# An antibody Fv against a Pseudomonadota ester cyclase

An arginine in a loop of this ester cyclase stood out at the binding site, where the starting antibody's light chain met both its charged side chain and its backbone.

Target sequence: MSPNLADLYSDYIACLNAQDWENLGHFVHPDVVHNAKPLGLHGYRSMLEADYRAIPDLRFAIEFLVIDPPKLAARLAFNCTPVGEFLGLAVNGTRISFAENVFYAFEDGRIREVWSVIDKVAIEAQLRSA

Starting Fv: VH: QVQLVQSGAEVKKPGASVKVSCKASGYTFKAYQMNWMRQAPGQGLEWMGWINPANGIATYADKFQGRVTFTLDTSISTAYMELSRLRSDDTAVYYCARDYEIVEYNTYVIDIWGQGTLVTVSS VL: DVVMTQSPLSLPVTLGQPASISCRSSQSLLNVNGLNYLHWYLQKPGQSPQLLIYLASNRASGVPDRFSGSGSGTDFTLKISRVEAEDVGVYYCMQDIKLPNTFGQGTKLEIK

The predicted pose of the binder on its target:
């Protein structure tokens, strides 16, 4: 019985929220490409580690999924406090809420390619209102 | 049951350093940030910063930047706060407290505090 | 830094009577997600603080329903419908909308 893609993705998100980098390779393909950059597993981990350095209270929350195997799309919700710069913006400890809309292609049960867009305009609007 | 147990009271002279420990039990230590606060006698509470136990990265309130260091020993689920170049106005009860996830609101809140550690700085 | 101002700072109350504590912030604590990042703590004599109310109006686990929180933006209120002897202590509001997290000065509740 192979796990369905929704369960696999939920386990991947739990892995991210636990910062369980030793097990990241269970979910992410060694040759993963992220936004056209061939990061590989090591580069993908480094990107996530940098995100947690910028955002100490980072937490990935699944708002909803759209699944058409081997593809999956997720809308992820965030409410967190970047301590300095994030996406080129001086957030500097201001609590922000924003979404990431992301598409995935899976290969052999692991994430092979990622297309991600973070709603930077929403973040900019929040910083202007502060 | 969730518990944070801190090290005992300390008496220090001005210019010294103090290191307070905070041992966690009853929950997954790496899952939640650890905060440090202090309370001078008869005064209110002051947030000193936090540390993420999953990666060891600390954030300090500007007032304490350069004098305070947060560290961890994850093998024994223990957080430490070291304050250097002590002054008499550093006399306070020092508290550790964890962030706790409120899943339905996608946020963290400080919920459980240690019992506090009195640090007295006098000549 | 966000300044949190409580009133009154001293609150003598007769047992069984209501009590009300005000907390005002120097900037809005309302996030675009619709939540107010304001929390209330009680520090009983000789004890560490304990969480009473989170996100302005939610009672923490084990907190009696005589405690309620309300307010939005910059003005918040903690109410005790009927004060009991065990409610004695210092009440603090705290914000985490903007680092550094900051506390109000405290309101000392006493039985008169």
């Amino acid at each position: 019985m192979s796990p369905n893609l929704a369960d696999l993705y939920s386990d991947y998100i739990a892995c991210l929220n636990a910062q369980d980098w030793e097990n990241l390779g269970h979910f992410v393909h060694p040759d993963v490409v992220h936004n056209a950059k061939p990061l590989g597993l090591h580069g993908y981990r480094s990107m996530l580690e940098a995100d947690y350095r910028a955002i100490p209270d980072l937490r990935f929350a699944i708002e909803f999924l759209v699944i058409d195997p081997p593809k999956l799309a997720a809308r992820l919700a965030f409410n967190c406090t970047p301590v300095g710069e994030f996406l080129g913006l001086a957030v500097n400890g201001t609590r922000i809420s924003f979404a990431e809309n992301v598409f995935y292609a899976f290969e052999d049960g692991r994430i092979r390619e990622v297309w991600s867009v973070i709603d930077k305009v929403a973040i900019e609007a929040q910083l202007r209102s502060a | 049951q969730v518990q944070l147990v801190q090290s005992g009271a300390e008496v220090k002279k001005p210019g010294a350093s103090v290191k307070v420990s905070c041992k966690a039990s009853g929950y997954t230590f790496k899952a939640y940030q650890m905060n440090w606060m202090r309370q001078a006698p008869g005064q209110g509470l002051e947030w000193m910063g936090w540390i993420n136990p999953a990666n060891g990265i600390a954030t300090y309130a500007d007032k304490f930047q350069g004098r305070v260091t947060f560290t961890l020993d994850t093998s024994i689920s223990t957080a430490y706060m070291e304050l250097s170049r002590l002054r008499s106005d550093d006399t306070a009860v020092y508290y550790c407290a964890r962030d706790y996830e409120i899943v339905e609101y996608n946020t963290y809140v400080i919920d459980i505090w240690g019992q506090g550690t009195l640090v007295t700085v006098s000549s | 830094d966000v300044v949190m101002t409580q009133s009154p700072l001293s609150l003598p109350v007769t047992l069984g009577q209501p009590a009300s504590i005000s907390c005002r912030s120097s900037q809005s604590l309302l996030n675009v997600n619709g939540l107010n990042y304001l929390h209330w703590y009680l520090q009983k004599p000789g004890q560490s603080p304990q969480l009473l109310i989170y996100l302005a109006s939610n009672r923490a686990s084990g907190v009696p329903d005589r405690f309620s929180g309300s307010g939005s933006g910059t003005d918040f209120t903690l109410k005790i419908s009927r004060v009991e002897a065990e409610d004695v202590g210092v009440y603090y509001c705290m914000q985490d909308i903007k680092l550094p997290n900051t506390f109000g000065q405290g309101t000392k509740l006493e039985i008169k």

All structures and outcomes here were computed by a model, and none was tested experimentally. Numbering is sequential along each chain. Antibody residues carry VH or VL, and unprefixed residues belong to the target.

At the start, that arginine, R95, formed a salt bridge with VL D96, while the heavy chain covered Q19, R53, P56, D57 and R59. Each variant was made from the incumbent, the best design so far.

## Around N79 and R95

Variant 1 combined VH N106D and VL Y37L. VH N106 had hydrogen-bonded to the A77 backbone, and VL Y37 had bonded to N79 while resting on R95. Predicted binding was weaker. The leucine still touched R95, but neither new residue kept its predecessor's hydrogen bond, which may explain the loss.

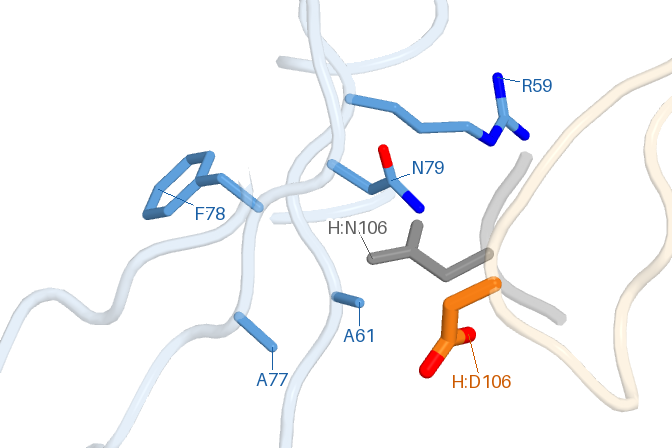
VH N106D near A61, A77 and N79, with the old side chain gray, the new one orange and target residues blue. Throughout, dashed lines are the polar contacts of just the one model drawn; only those that persist from model to model count as bonds in the text.

Variant 2 paired VH I57Y with VL N31L. The isoleucine had lain against R53, and the asparagine had bonded to S97 and the R95 backbone. The pair was predicted to stabilize the complex and became the incumbent. VH Y57 reached Y52 as well as R53, and VL L31 lay along R95, I96 and S97. Broader packing at either site could have helped.

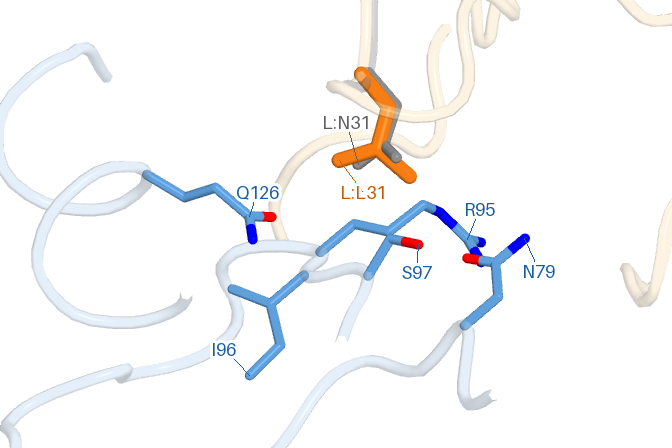
VL N31L beside R95, I96 and S97.

Variant 3 introduced VH Q33R, at a contact with P56, and VL L31Y, along R95 to S97. Predicted binding was far weaker. VH R33 shifted to D57, while VL Y31 kept the packing and added hydrogen bonds to N79 and the target backbone. These contacts did not explain the drop.

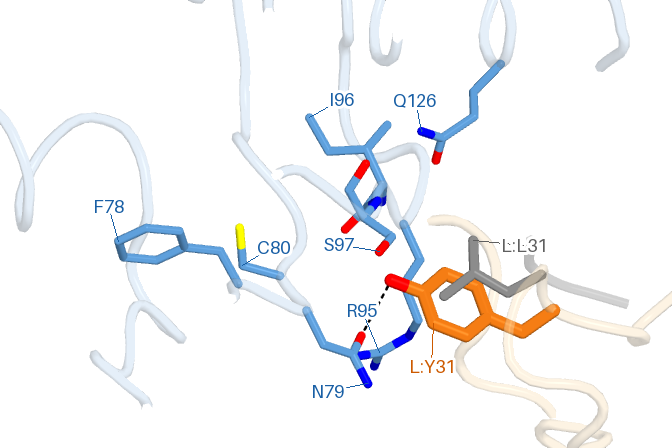
VL L31Y among N79, R95, I96 and S97.

Variant 4 carried VH T107N, VL V32L and VL Y37N. The threonine had grazed N79 and R95, the valine had touched Q126, and the tyrosine had linked N79 and R95. The swaps were predicted to destabilize the complex. VH N107 bonded to R95 and VL L32 added A122, but VL N37 lost N79 and scarcely reached R95. VL L31 also left I96 and S97, so looser light-chain packing was a plausible cause.

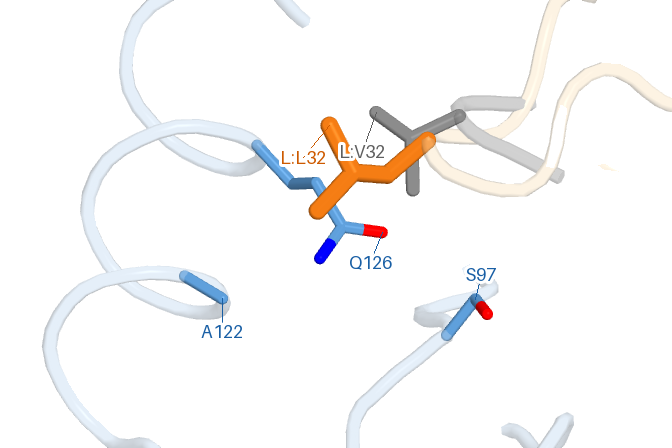
VL V32L near A122 and Q126.

In variant 5, VL V32P changed the Q126 contact, and VL I97L replaced a residue that had rested on R95 and bonded to its backbone. Predicted binding weakened. The proline still met Q126, and the leucine kept the backbone bond without the packing. That loss, or proline's constraint on the loop, may have been responsible.

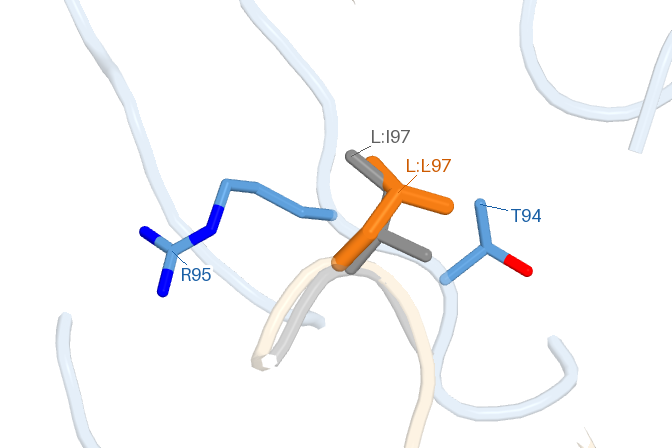
VL I97L beside T94 and R95.

## P56 and the N79 side chain

Variant 6 brought VH Y32S, VH Q33M and VL N33D. The tyrosine had no lasting target contact, the glutamine had leaned on P56, and the asparagine had only brushed N79 and S97. Predicted binding was stronger, and all three swaps were carried forward. VH S32 stayed clear of the target, VH M33 covered P56, VL D33 bonded to N79, and VH T107 gained a bond to R95. Methionine suits a nonpolar proline ring and aspartate readily accepts an amide's hydrogen bond, though no swap could be credited alone.

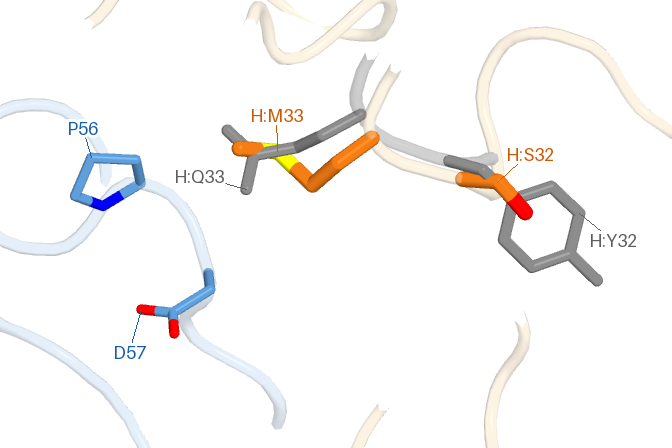
VH Q33M and VH Y32S, with P56 and D57.

Variant 7 revisited the P56 contact and the N79 bond with VH M33T and VL D33N. This was predicted to destabilize the complex. The shorter threonine hardly reached P56, and the asparagine lost the bond, suggesting that at least one of these interactions mattered.

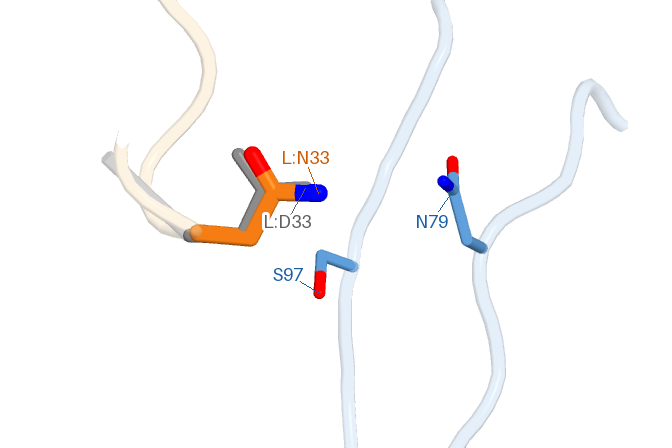
VL D33N near N79 and S97.

## The Q19 and R53 flank and the R95 loop

Variant 8 made VH N55M, where asparagine had bonded to Q19, and VL D96L, at the R95 salt bridge. Predicted binding came out weaker. The methionine moved to W21 and E49, and the leucine kept only its backbone bond to R95. The new nonpolar contacts probably could not repay the lost polar pairings.

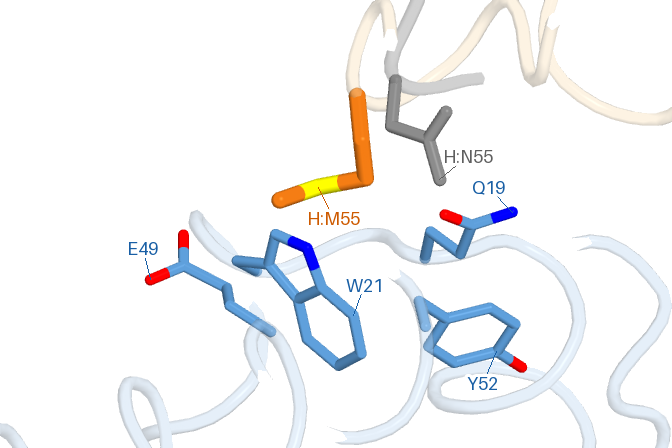
VH N55M near Q19, W21 and E49.

Variant 9 combined VH M33L, VL L31H and VL Y37K, whose predecessors had respectively met P56, the R95 to S97 stretch, and N79 with R95. The set was predicted to destabilize the complex greatly. VH L33 added D57, and VL H31 bonded to N79 and S97. VL K37, however, lost the N79 bond and placed a positive charge beside R95, a likely source of repulsion.

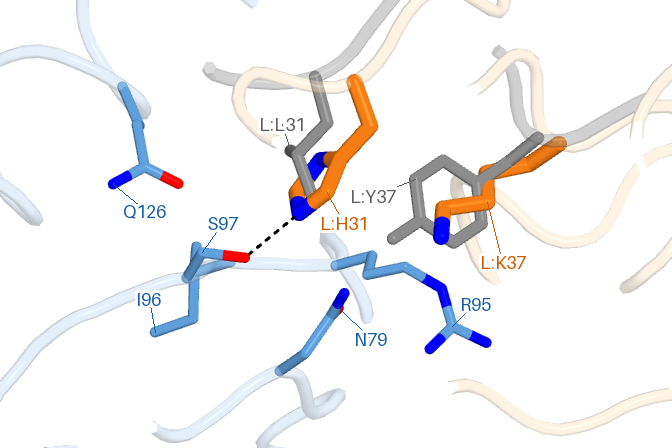
VL L31H and VL Y37K around N79, R95 and S97.

Variant 10 joined VH Y57E with VH Y105N. VH Y57 had rested against Y52 and R53, by now also bonding to R53, whereas VH Y105 had skimmed N79. Predicted binding was weaker. VH N105 remained peripheral, and VH E57 touched R53 without forming a salt bridge. Reduced packing may have contributed.

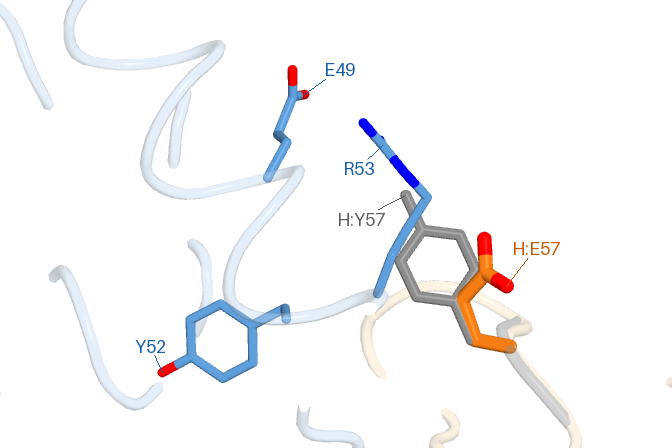
VH Y57E beside E49, Y52 and R53.

Variant 11 held VH W50Y, VH T107Y and VL Y37D. The tryptophan had covered P56 and D57, the threonine had bonded to R95, and the tyrosine had spanned N79 and R95. Predicted binding was much weaker. VL D37 gained a salt bridge to R95 and VH Y107 lay against N79 and R95, but VH Y50 lost D57. The light chain also lost its bonds to N79 and its packing on I96 and S97, apparently more than the new charge pair could offset.

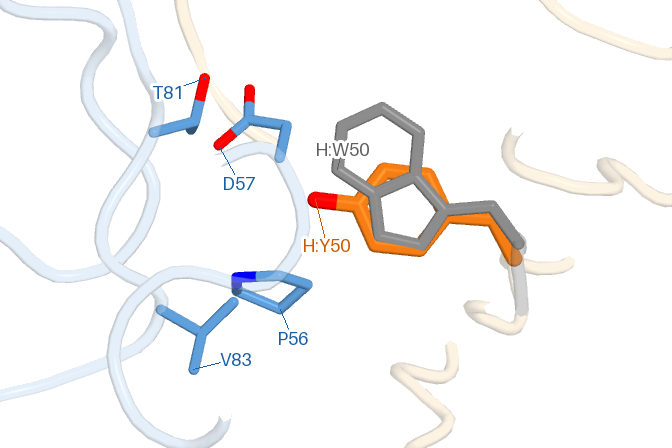
VH W50Y near P56, D57, T81 and V83.

Variant 12 restored starting residues through VH Y57I, at Y52 and R53, and VL D33N, at the N79 bond. The reversal was predicted to destabilize the complex. The isoleucine kept only its R53 packing, and the asparagine again failed to bond to N79. As in variant 7, losing the aspartate was a plausible cost.

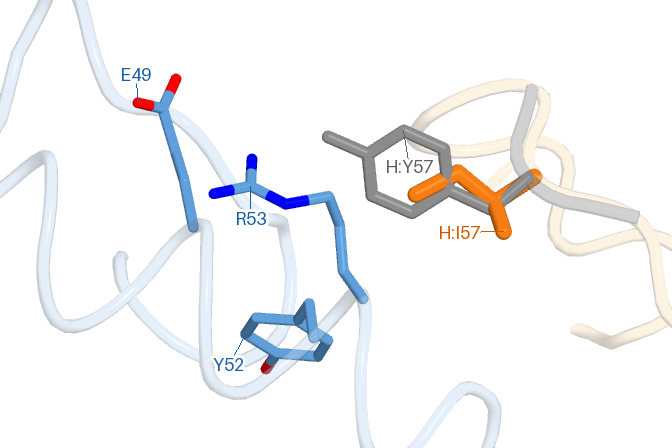
VH Y57I beside Y52 and R53.

Variant 13 swapped the hydrogen-bond partners of Q19 and R59 through VH N55Y and VH Y108L, respectively. Predicted binding weakened sharply. VH Y55 touched Q19 but bonded to W21 and E49 instead, and VH L108 left R59 for D57. Losing the Q19 bond, as in variant 8, or setting leucine against a charged residue could have hurt.

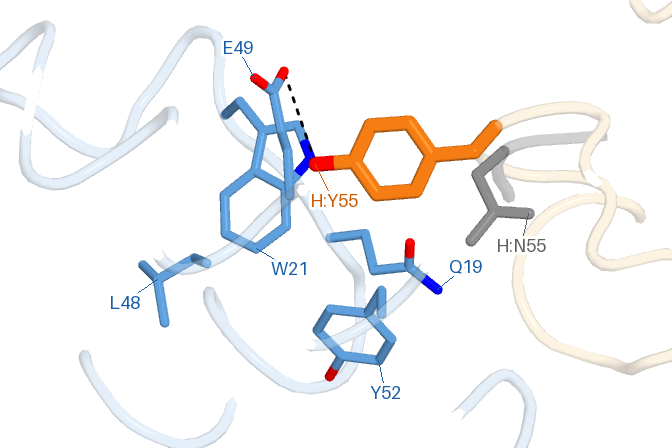
VH N55Y among Q19, W21 and E49.

Variant 14 tried VL L31T, along R95 to S97, with VL I97Y, at the backbone bond to R95. Together they were predicted to destabilize the complex. The tyrosine kept that bond and added T94, but the threonine only grazed R95, and VL D33 switched from N79 to S97. Threonine was probably too small to replace leucine's packing.

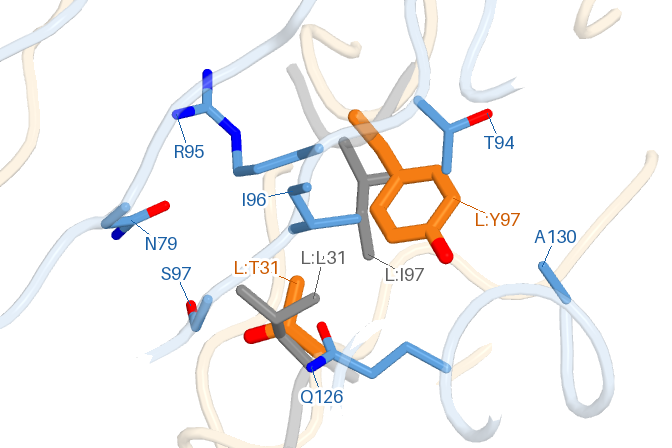
VL I97Y and VL L31T around T94, R95, I96 and S97.

## Around D57 and R59

Variant 15 made VH Y57H and VH Y108Q, replacing the tyrosine on Y52 and R53 and the one on R59. Predicted binding was essentially unchanged, and the incumbent stayed. The histidine retained only R53 packing, and the glutamine lightly brushed D57 and R95. The contacts did not explain this tolerance, which suggested that neither tyrosine was indispensable.

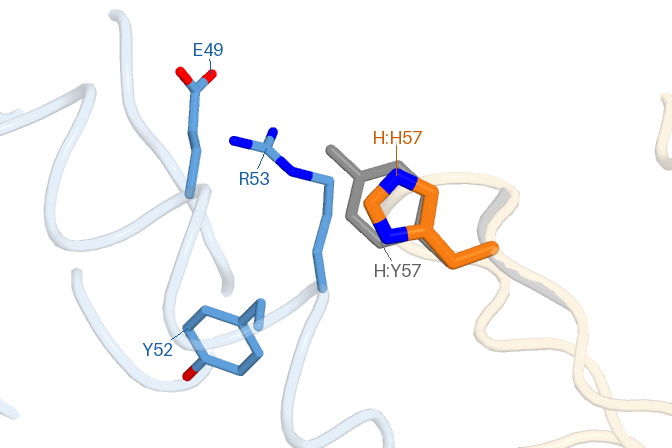
VH Y57H next to Y52 and R53.

Variant 16 coupled VH N52F with VH Y108D. The asparagine had bonded to Q19 and the P56 backbone, and the tyrosine to R59. Predicted binding was weaker. VH D108 formed a salt bridge with R59, but VH F52 merely rested on P56, and VH M33 shifted from P56 to D57. Disruption around the proline may have outweighed the charge pair.

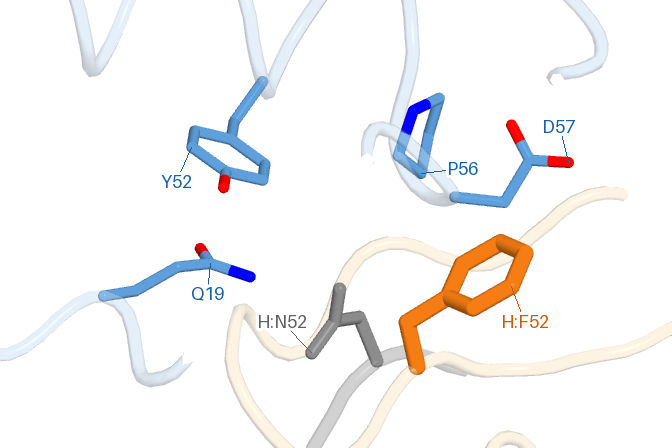
VH N52F near Q19, P56 and D57.

Variant 17 combined VH Y108E, at the R59 contact, with VL V32A, at Q126. These swaps were predicted to stabilize the complex and were kept. The alanine still touched Q126, while the glutamate formed salt bridges to both R59 and R95 despite the nearby negative D57. Its longer reach than aspartate may have helped, although its effect was not separated from the alanine's.

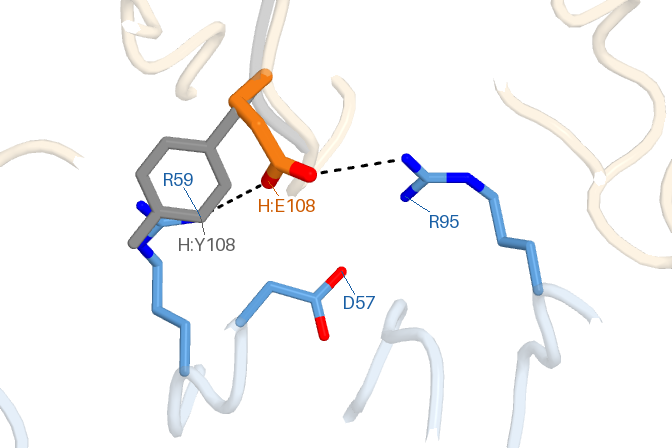
VH Y108E among D57, R59 and R95.

## The whole interface

Variant 17 was the best overall, with far stronger predicted binding than the start. It carried VH Y32S, VH Q33M, VH I57Y, VH Y108E, VL N31L, VL V32A and VL N33D.

Final Fv: VH: QVQLVQSGAEVKKPGASVKVSCKASGYTFKASMMNWMRQAPGQGLEWMGWINPANGYATYADKFQGRVTFTLDTSISTAYMELSRLRSDDTAVYYCARDYEIVEYNTEVIDIWGQGTLVTVSS VL: DVVMTQSPLSLPVTLGQPASISCRSSQSLLLADGLNYLHWYLQKPGQSPQLLIYLASNRASGVPDRFSGSGSGTDFTLKISRVEAEDVGVYYCMQDIKLPNTFGQGTKLEIK

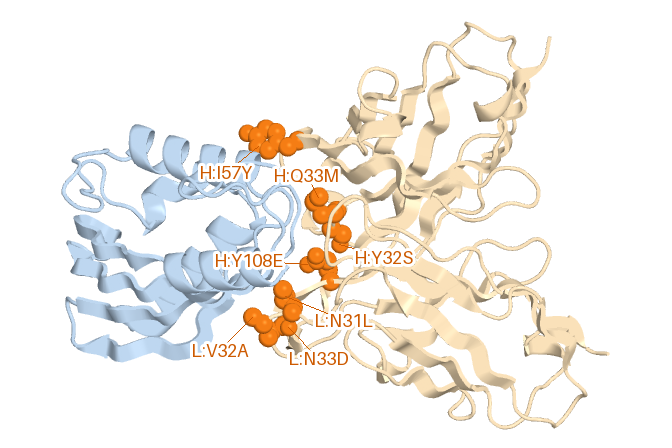
The final complex, with the target pale blue, the binder pale orange and side chains that differ from the start as orange spheres.

The predictions favored acidic partners for the target's R59 and R95: VH E101 for the first, VL D96 for the second and VH E108 for both. Around R95 they favored leucine packing at VL 31, tyrosine at VL 37 and aspartate at VL 33, the last two bonding to N79. Backbone bonds from VL I97 and VL L99 held the same target loop.

On the heavy-chain side, they favored nonpolar cover for P56 from VH M33 and VH W50, and small hydrogen-bonding amides at VH 52 and VH 55. An aromatic ring at VH 57 suited R53.

Because swaps always came in groups, the cautions are inferences. The predictions argued against replacing VL Y37, placing positive charge beside R95, shrinking VL L31, and trading established polar bonds for bulk, even where that bulk made new contacts.